# Substitutions in an antibody Fv modelled against ribosomal protein L9

The target, 50S ribosomal protein L9 from Bacilli (possibly a single domain of it): MAKAERLKATLEAVTVELKAKVGADGRVFGSVSSKQVVQGLEKQAGIKIDKRKMTMDPIRSLGVTKVPVKLHHDVEAIFNVHVSEEK

The starting antibody Fv: VH: QVQLQESGPGLVKPSETLSLTCTVSGYSMEKYDSFGWIRQPPGKGLEWIGSILVAGNTYYNPSLKTRVTISVDTSKNQFSLKLSSVTAADTAVYYCARRERLELDDGFYFASAFDIWGQGTMVTVSS VL: QSALTQPPSASGSPGQSVTISCTGTSSDVFGSGHLSWYQQHPGKAPKLMIYEVSERSSGVPDRFSGSKSGNTASLTVSGLQAEDEADYYCSSQFAVLRQVFGGGTKLTVL

The site includes a helical stretch of the target from Lys3 to Ala13, a second from Glu42 to Ala45, the loop from Gly46 to Asp50, and nearby Lys53 and Leu71. The heavy chain (HC) meets mainly the second stretch and the loop, and its CDR-H3 also reaches Leu7. The light chain (LC) meets Arg6, Thr10 and Ala45.

Antibody residues carry an HC or LC prefix and are numbered sequentially along each chain; unprefixed residues belong to the target. Each mutant is compared with the parent, meaning the best design so far. Nobody has measured binding here, and every structure and outcome is a computed prediction.

## HC G107S, HC F110Y and LC G33N

Might the mutant carrying HC G107S, HC F110Y and LC G33N be expected to bind more poorly? No, it is predicted to bind better, and it becomes the parent.

In CDR-H3, HC Gly107 only grazes Lys48, whereas serine makes a backbone-to-backbone hydrogen bond with Asp50. HC Tyr110 rests on Leu7 as the phenylalanine did. In CDR-L1, LC Asn33 trades a faint contact with Arg6 for one with Ala9. Elsewhere, HC Leu53 gains packing on Gln44 and LC Glu55 on Arg6, while LC Glu52 loses a backbone hydrogen bond to Arg6. Serine may steady the loop, but the three substitutions arrive together, so none can take the credit.

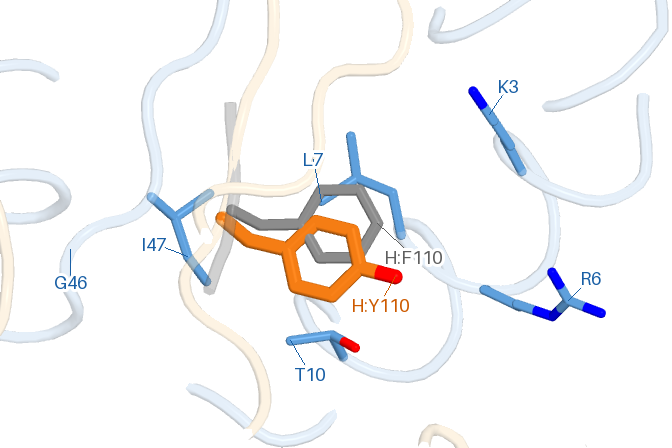
HC F110Y near target Arg6, Leu7 and Ile47, with the old side chain gray, the new one orange and target residues blue. These views use one predicted model apiece and draw its polar contacts as dashes; the text counts only contacts that most of the models share.

## HC Y32I

How does HC Y32I fare against the target, compared with the parent? It fares worse in the prediction.

HC Tyr32, in CDR-H1, lies against Glu42 and Lys43. Isoleucine hardly reaches Glu42, and HC Leu53 loses its contact with Gln44. A broad ring can cover the carbon portions of these long charged side chains, which a shorter, branched residue probably cannot.

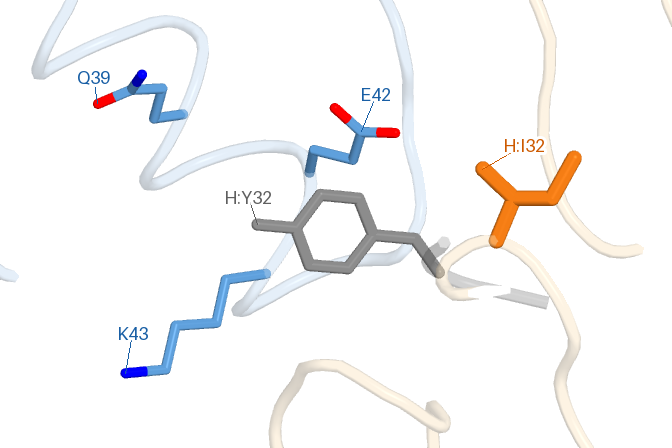
HC Y32I beside target Gln39, Glu42 and Lys43.

## HC L53I

Suppose we claim that HC L53I impairs recognition of the target. True? True, recognition is predicted to be severely impaired.

HC Leu53, in CDR-H2, nestles against Gln44, Ala45 and Gly46, where the helix ends. The mutant yields no reliable bound arrangement, so there are no new contacts to compare. Isoleucine is similarly hydrophobic but branches closer to the backbone, which suggests that shape matters here.

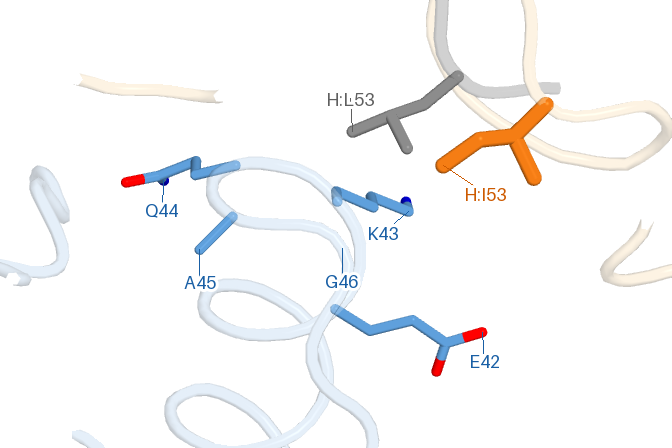
HC L53I near target Gln44, Ala45 and Gly46.

## HC Y32R

Would you expect HC Y32R to loosen the antibody's hold? Yes, the modelled hold loosens.

Arginine forms a salt bridge with Glu42, and LC Asn33 gains contact with Arg6. However, the tyrosine's packing on Glu42 and Lys43 disappears, as does that of HC Leu53 on Gln44. A complementary charge apparently does not make up for the ring.

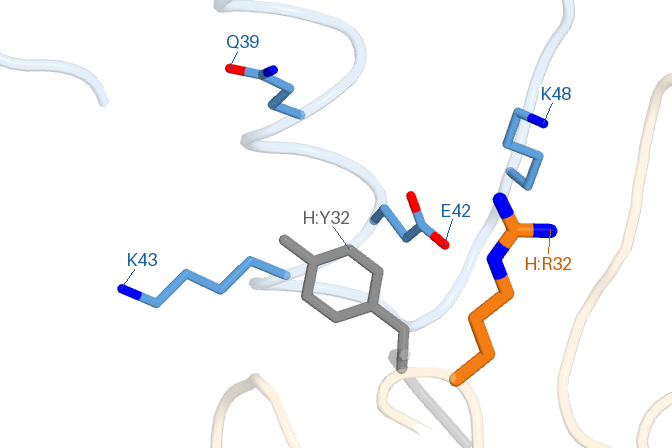
HC Y32R with target Glu42, Lys43 and Lys48.

## HC Y32N, HC Y109K and LC E52L

Do HC Y32N, HC Y109K and LC E52L together damage the interface? Yes, predicted binding suffers greatly.

HC Asn32 hydrogen-bonds to Glu42 but lacks the ring's packing. In CDR-H3, HC Lys109 keeps the tyrosine's backbone bond and packing with Lys48, but gives up a hydrogen bond to Glu42 and brings a positive charge close to Lys48. In CDR-L2, LC Leu52 leans on Arg6, which the glutamate only brushed. Charge repulsion and the missing HC Tyr32 are plausible causes, though this mutant cannot separate them.

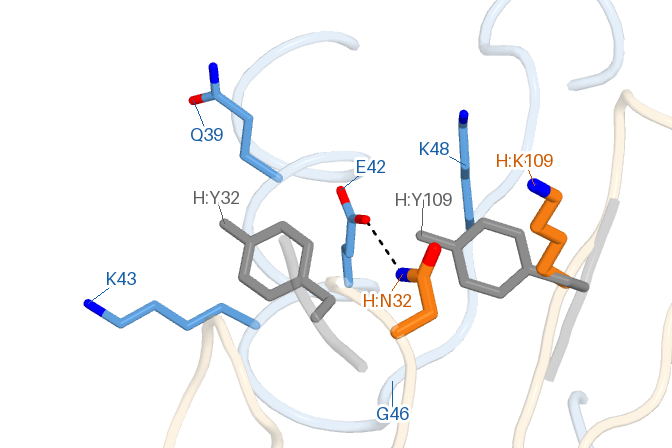
HC Y109K and HC Y32N near target Glu42, Lys43 and Lys48.

## HC Y32E

Might HC Y32E be expected to bind more poorly? Yes, poorer binding is expected.

Packing on Glu42 and Lys43 gives way to a negative charge beside Glu42. HC Leu53 loses Gln44, and the LC contacts rearrange around Arg6 and Thr10. Repulsion may contribute, but since arginine also falls short, losing the ring is the likelier common cause.

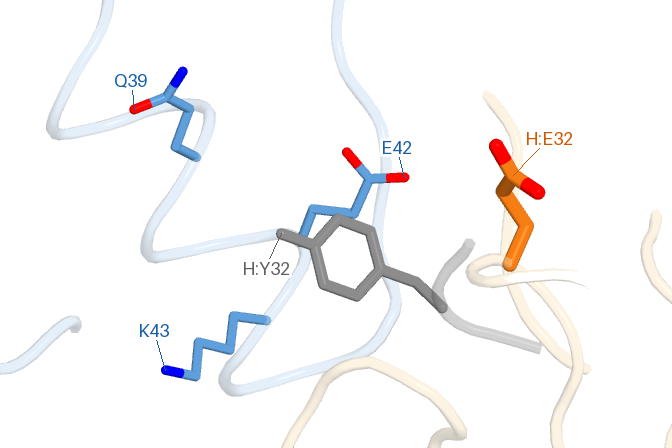
HC Y32E beside target Gln39, Glu42 and Lys43.

## HC G56L, HC S107N and HC F108L

How does the mutant with HC G56L, HC S107N and HC F108L compare with the parent? It is predicted to fare far worse.

HC Phe108, in CDR-H3, spans Leu7, Ile49, Asp50, Lys53 and Leu71; leucine retains only Leu7 and Ile49. HC Asn107 preserves the backbone bond to Asp50. In CDR-H2, HC Leu56 presses on Glu42, where glycine merely skimmed Lys43. Nearby, HC Asn57 loses its backbone bond with Lys43, and HC Tyr59 shifts its hydrogen bond from the backbone of Gln44 to that of Lys43. Added bulk may displace CDR-H2 while CDR-H3 covers less surface, but neither effect is isolated.

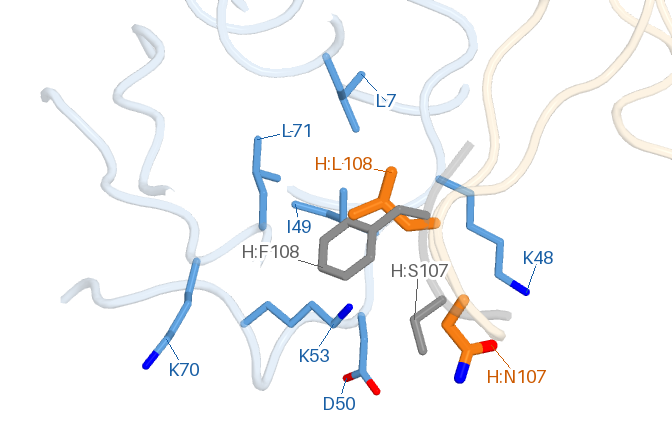
HC F108L and HC S107N near target Leu7, Ile49, Asp50, Lys53 and Leu71.

## HC F108M

Is it true that HC F108M would impair recognition? Not true; recognition is predicted to improve, and this mutant becomes the parent.

Methionine keeps Ile49, Asp50 and Leu71, adds Lys48, and lets go of Leu7 and Lys53. HC Tyr109 gains packing on Glu42, while HC Ser107 loses its backbone bond to Asp50. With losses as well as gains, the contacts alone do not explain the result. A flexible, unbranched hydrophobic chain may fit this patch more comfortably than a rigid ring.

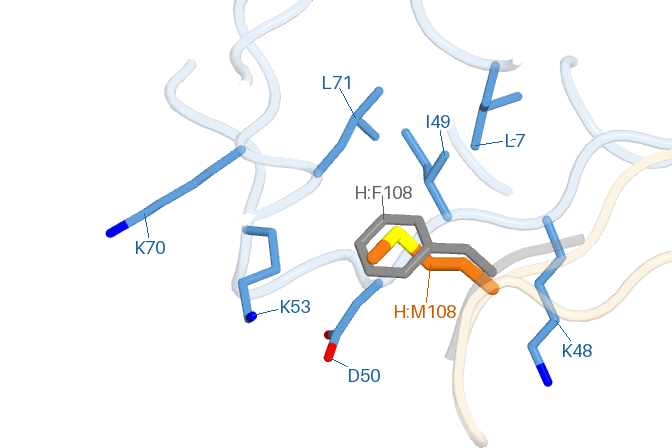
HC F108M among target Leu7, Lys48, Ile49, Asp50 and Leu71.

## HC Y59N, HC Y109R and HC Y110R

Would you expect HC Y59N, HC Y109R and HC Y110R to loosen the hold? Yes, the predicted hold loosens drastically.

No dependable complex emerges. In the parent, HC Tyr59 packs against Gln44 and hydrogen-bonds to its backbone, HC Tyr109 engages Glu42 and Lys48, and HC Tyr110 covers Leu7. Asparagine may be too short to reach, and the arginines add positive charge near Lys48 and Arg6, but the individual costs are unknown.

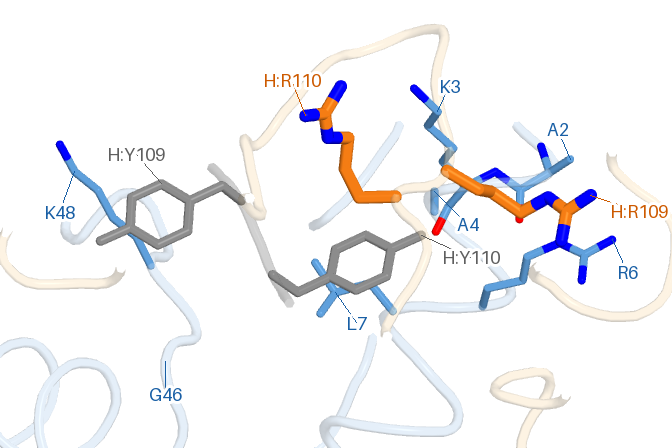
HC Y109R and HC Y110R near target Arg6, Leu7 and Lys48, with the mutant laid onto the parent's pose.

## HC Y109S

Can you tell whether HC Y109S damages the interface? Predicted binding holds about level, and the parent stays.

Serine gives up the hydrogen bond to Glu42 and the packing on Glu42 and Lys48, but keeps the backbone bond with Lys48. HC Met108 loses some packing, and neighbours appear to compensate: HC Lys31 forms a salt bridge with Glu42, HC Tyr32 moves from Lys43 to Lys48, and HC Arg101 bonds to the backbone of Gly46. The backbone at HC 109 may therefore matter more than the ring, provided the replacement is not positively charged.

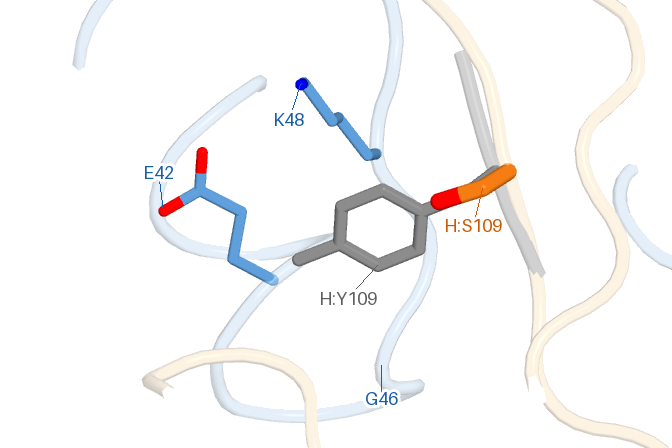
HC Y109S with target Glu42, Gly46 and Lys48.

## HC Y32S

Might we expect HC Y32S to bind more poorly? Yes, the prediction is poorer binding.

Serine makes no lasting contact with the target, leaving Glu42 and Lys43 without the ring, and HC Tyr109 stops packing on Glu42. Keeping a hydroxyl seems to be no substitute for tyrosine's reach and surface.

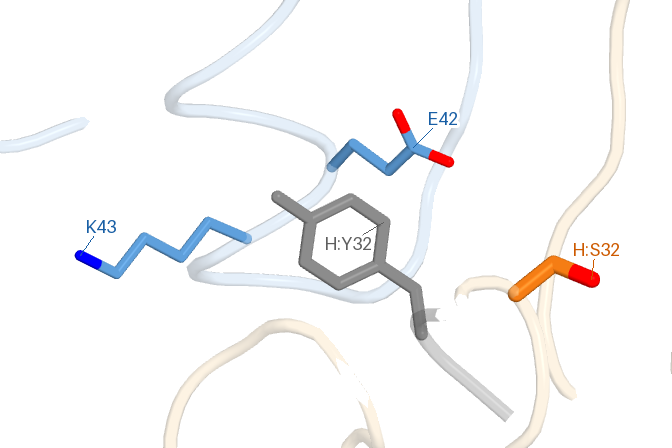
HC Y32S beside target Glu42 and Lys43.

## HC Y32N, HC S107R and HC Y110D

How do HC Y32N, HC S107R and HC Y110D fare together? They fare much worse in the model.

The mutant has no trustworthy placement on the target. It removes the ring lying on Glu42 and Lys43, replaces the small serine against Asp50 with a bulky arginine, and puts a charge where tyrosine covered hydrophobic Leu7. Any of these could contribute.

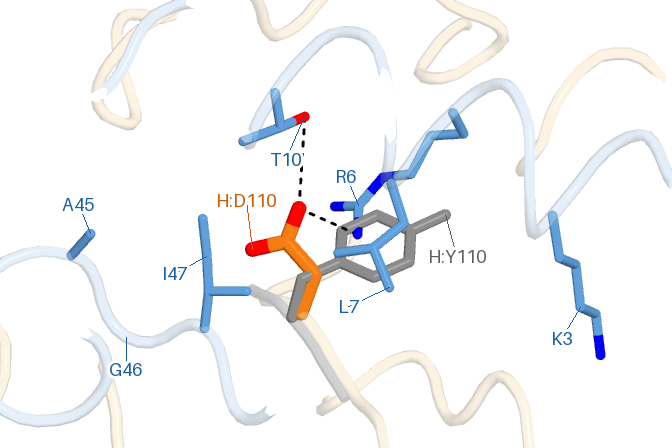
HC Y110D near target Arg6, Leu7 and Ile47.

## HC Y32V, HC L53Q and LC E55A

Say that HC Y32V, HC L53Q and LC E55A together impair recognition. True? True, recognition is predicted to be impaired.

HC Val32 loses steady contact with the target. HC Gln53 only brushes Gly46, where leucine also covered Gln44 and Ala45. LC Ala55, in CDR-L2, cannot make the glutamate's salt bridge with Arg6. HC Asn57 and HC Tyr59 also lose their hydrogen bonds to the target backbone, although HC Tyr110 gains Ile47. The losses are too widespread to assign to one substitution.

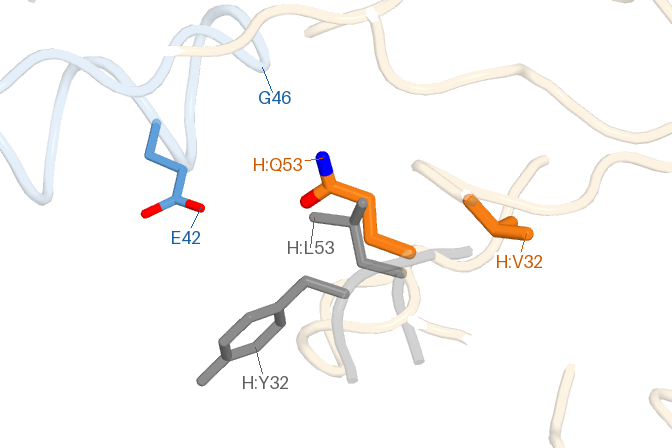
HC L53Q and HC Y32V near target Glu42 and Gly46, with the parent laid onto the mutant's pose.

## LC E52D

Would you expect LC E52D to loosen the hold? No, the modelled hold is essentially unchanged, and the parent stays.

In the current parent, LC Glu52 packs against Arg6 and makes both a salt bridge and a backbone hydrogen bond with it. Aspartate loses only the hydrogen bond. The long, flexible arginine can presumably meet either acid.

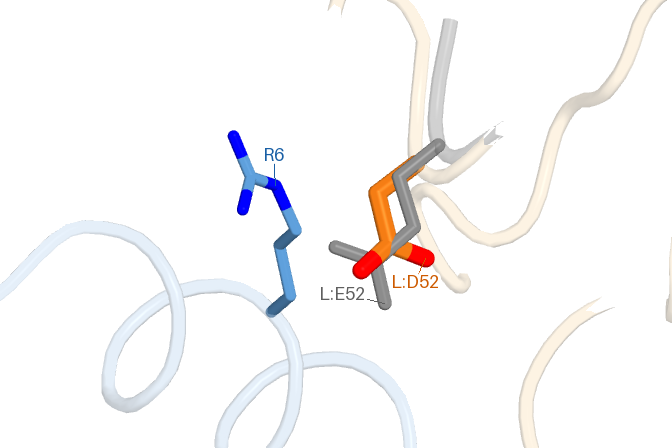
LC E52D beside target Arg6.

## LC F30G

Does LC F30G damage the interface? No, it is predicted to benefit binding, and the substitution is kept.

Neither phenylalanine nor glycine at this CDR-L1 position makes steady contact with the target, so the effect appears indirect. LC Ser32 gains a backbone hydrogen bond to Thr10, LC His34 bonds to the backbone of Arg6, and LC Phe94 packs on Thr10 as LC His34 ceases to. Removing the ring may let the loop settle against the helix.

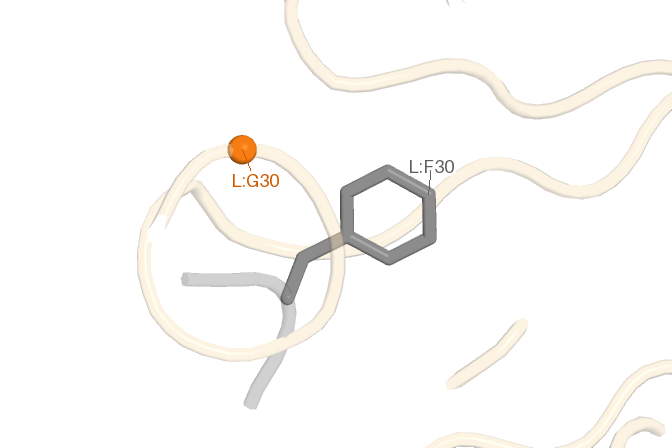
LC F30G, with the parent laid onto the mutant's pose and no target residue close enough to draw.

## The resulting design

The best design overall carries HC G107S, HC F108M, HC F110Y, LC F30G and LC G33N. It is predicted to bind far better than the start, with a confidently modelled interface.

Its sequence: VH: QVQLQESGPGLVKPSETLSLTCTVSGYSMEKYDSFGWIRQPPGKGLEWIGSILVAGNTYYNPSLKTRVTISVDTSKNQFSLKLSSVTAADTAVYYCARRERLELDDSMYYASAFDIWGQGTMVTVSS VL: QSALTQPPSASGSPGQSVTISCTGTSSDVGGSNHLSWYQQHPGKAPKLMIYEVSERSSGVPDRFSGSKSGNTASLTVSGLQAEDEADYYCSSQFAVLRQVFGGGTKLTVL

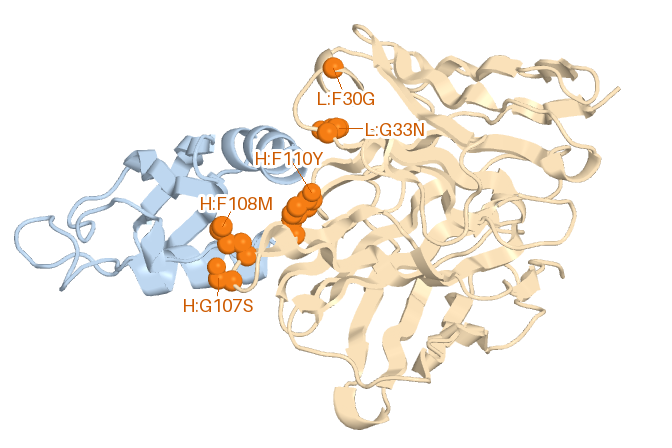
The whole final complex, with the target pale blue, the antibody pale orange and side chains that differ from the start as orange spheres.

## What this target wants from a binder

Around Glu42 to Gly46, the predictions favor well-fitted packing: tyrosine at HC 32 and leucine at HC 53, with HC Asn57 and HC Tyr59 hydrogen-bonding to the target backbone. LC Val96 and LC Leu97 cover Ala45.

Along Lys48 to Asp50, they favor methionine at HC 108, reaching Ile49 and Leu71, and a backbone bond from HC 109, where tyrosine and serine do about equally well. HC Ser107 meets Asp50 and HC Tyr110 covers Leu7 and Ile47, though neither is tested alone.

On the helix bearing Arg6 and Thr10, the favored design pairs Arg6 with acids at LC 52, where either length serves, and LC 55. Glycine at LC 30 seems to help its neighbours engage this helix.

The predictions argue against smaller or charged residues at HC 32, even one that makes a salt bridge, and against isoleucine at HC 53. With less certainty, because the evidence comes from combined substitutions, they also discourage bulk at HC 56, positive charge at HC 109 and either charge at HC 110.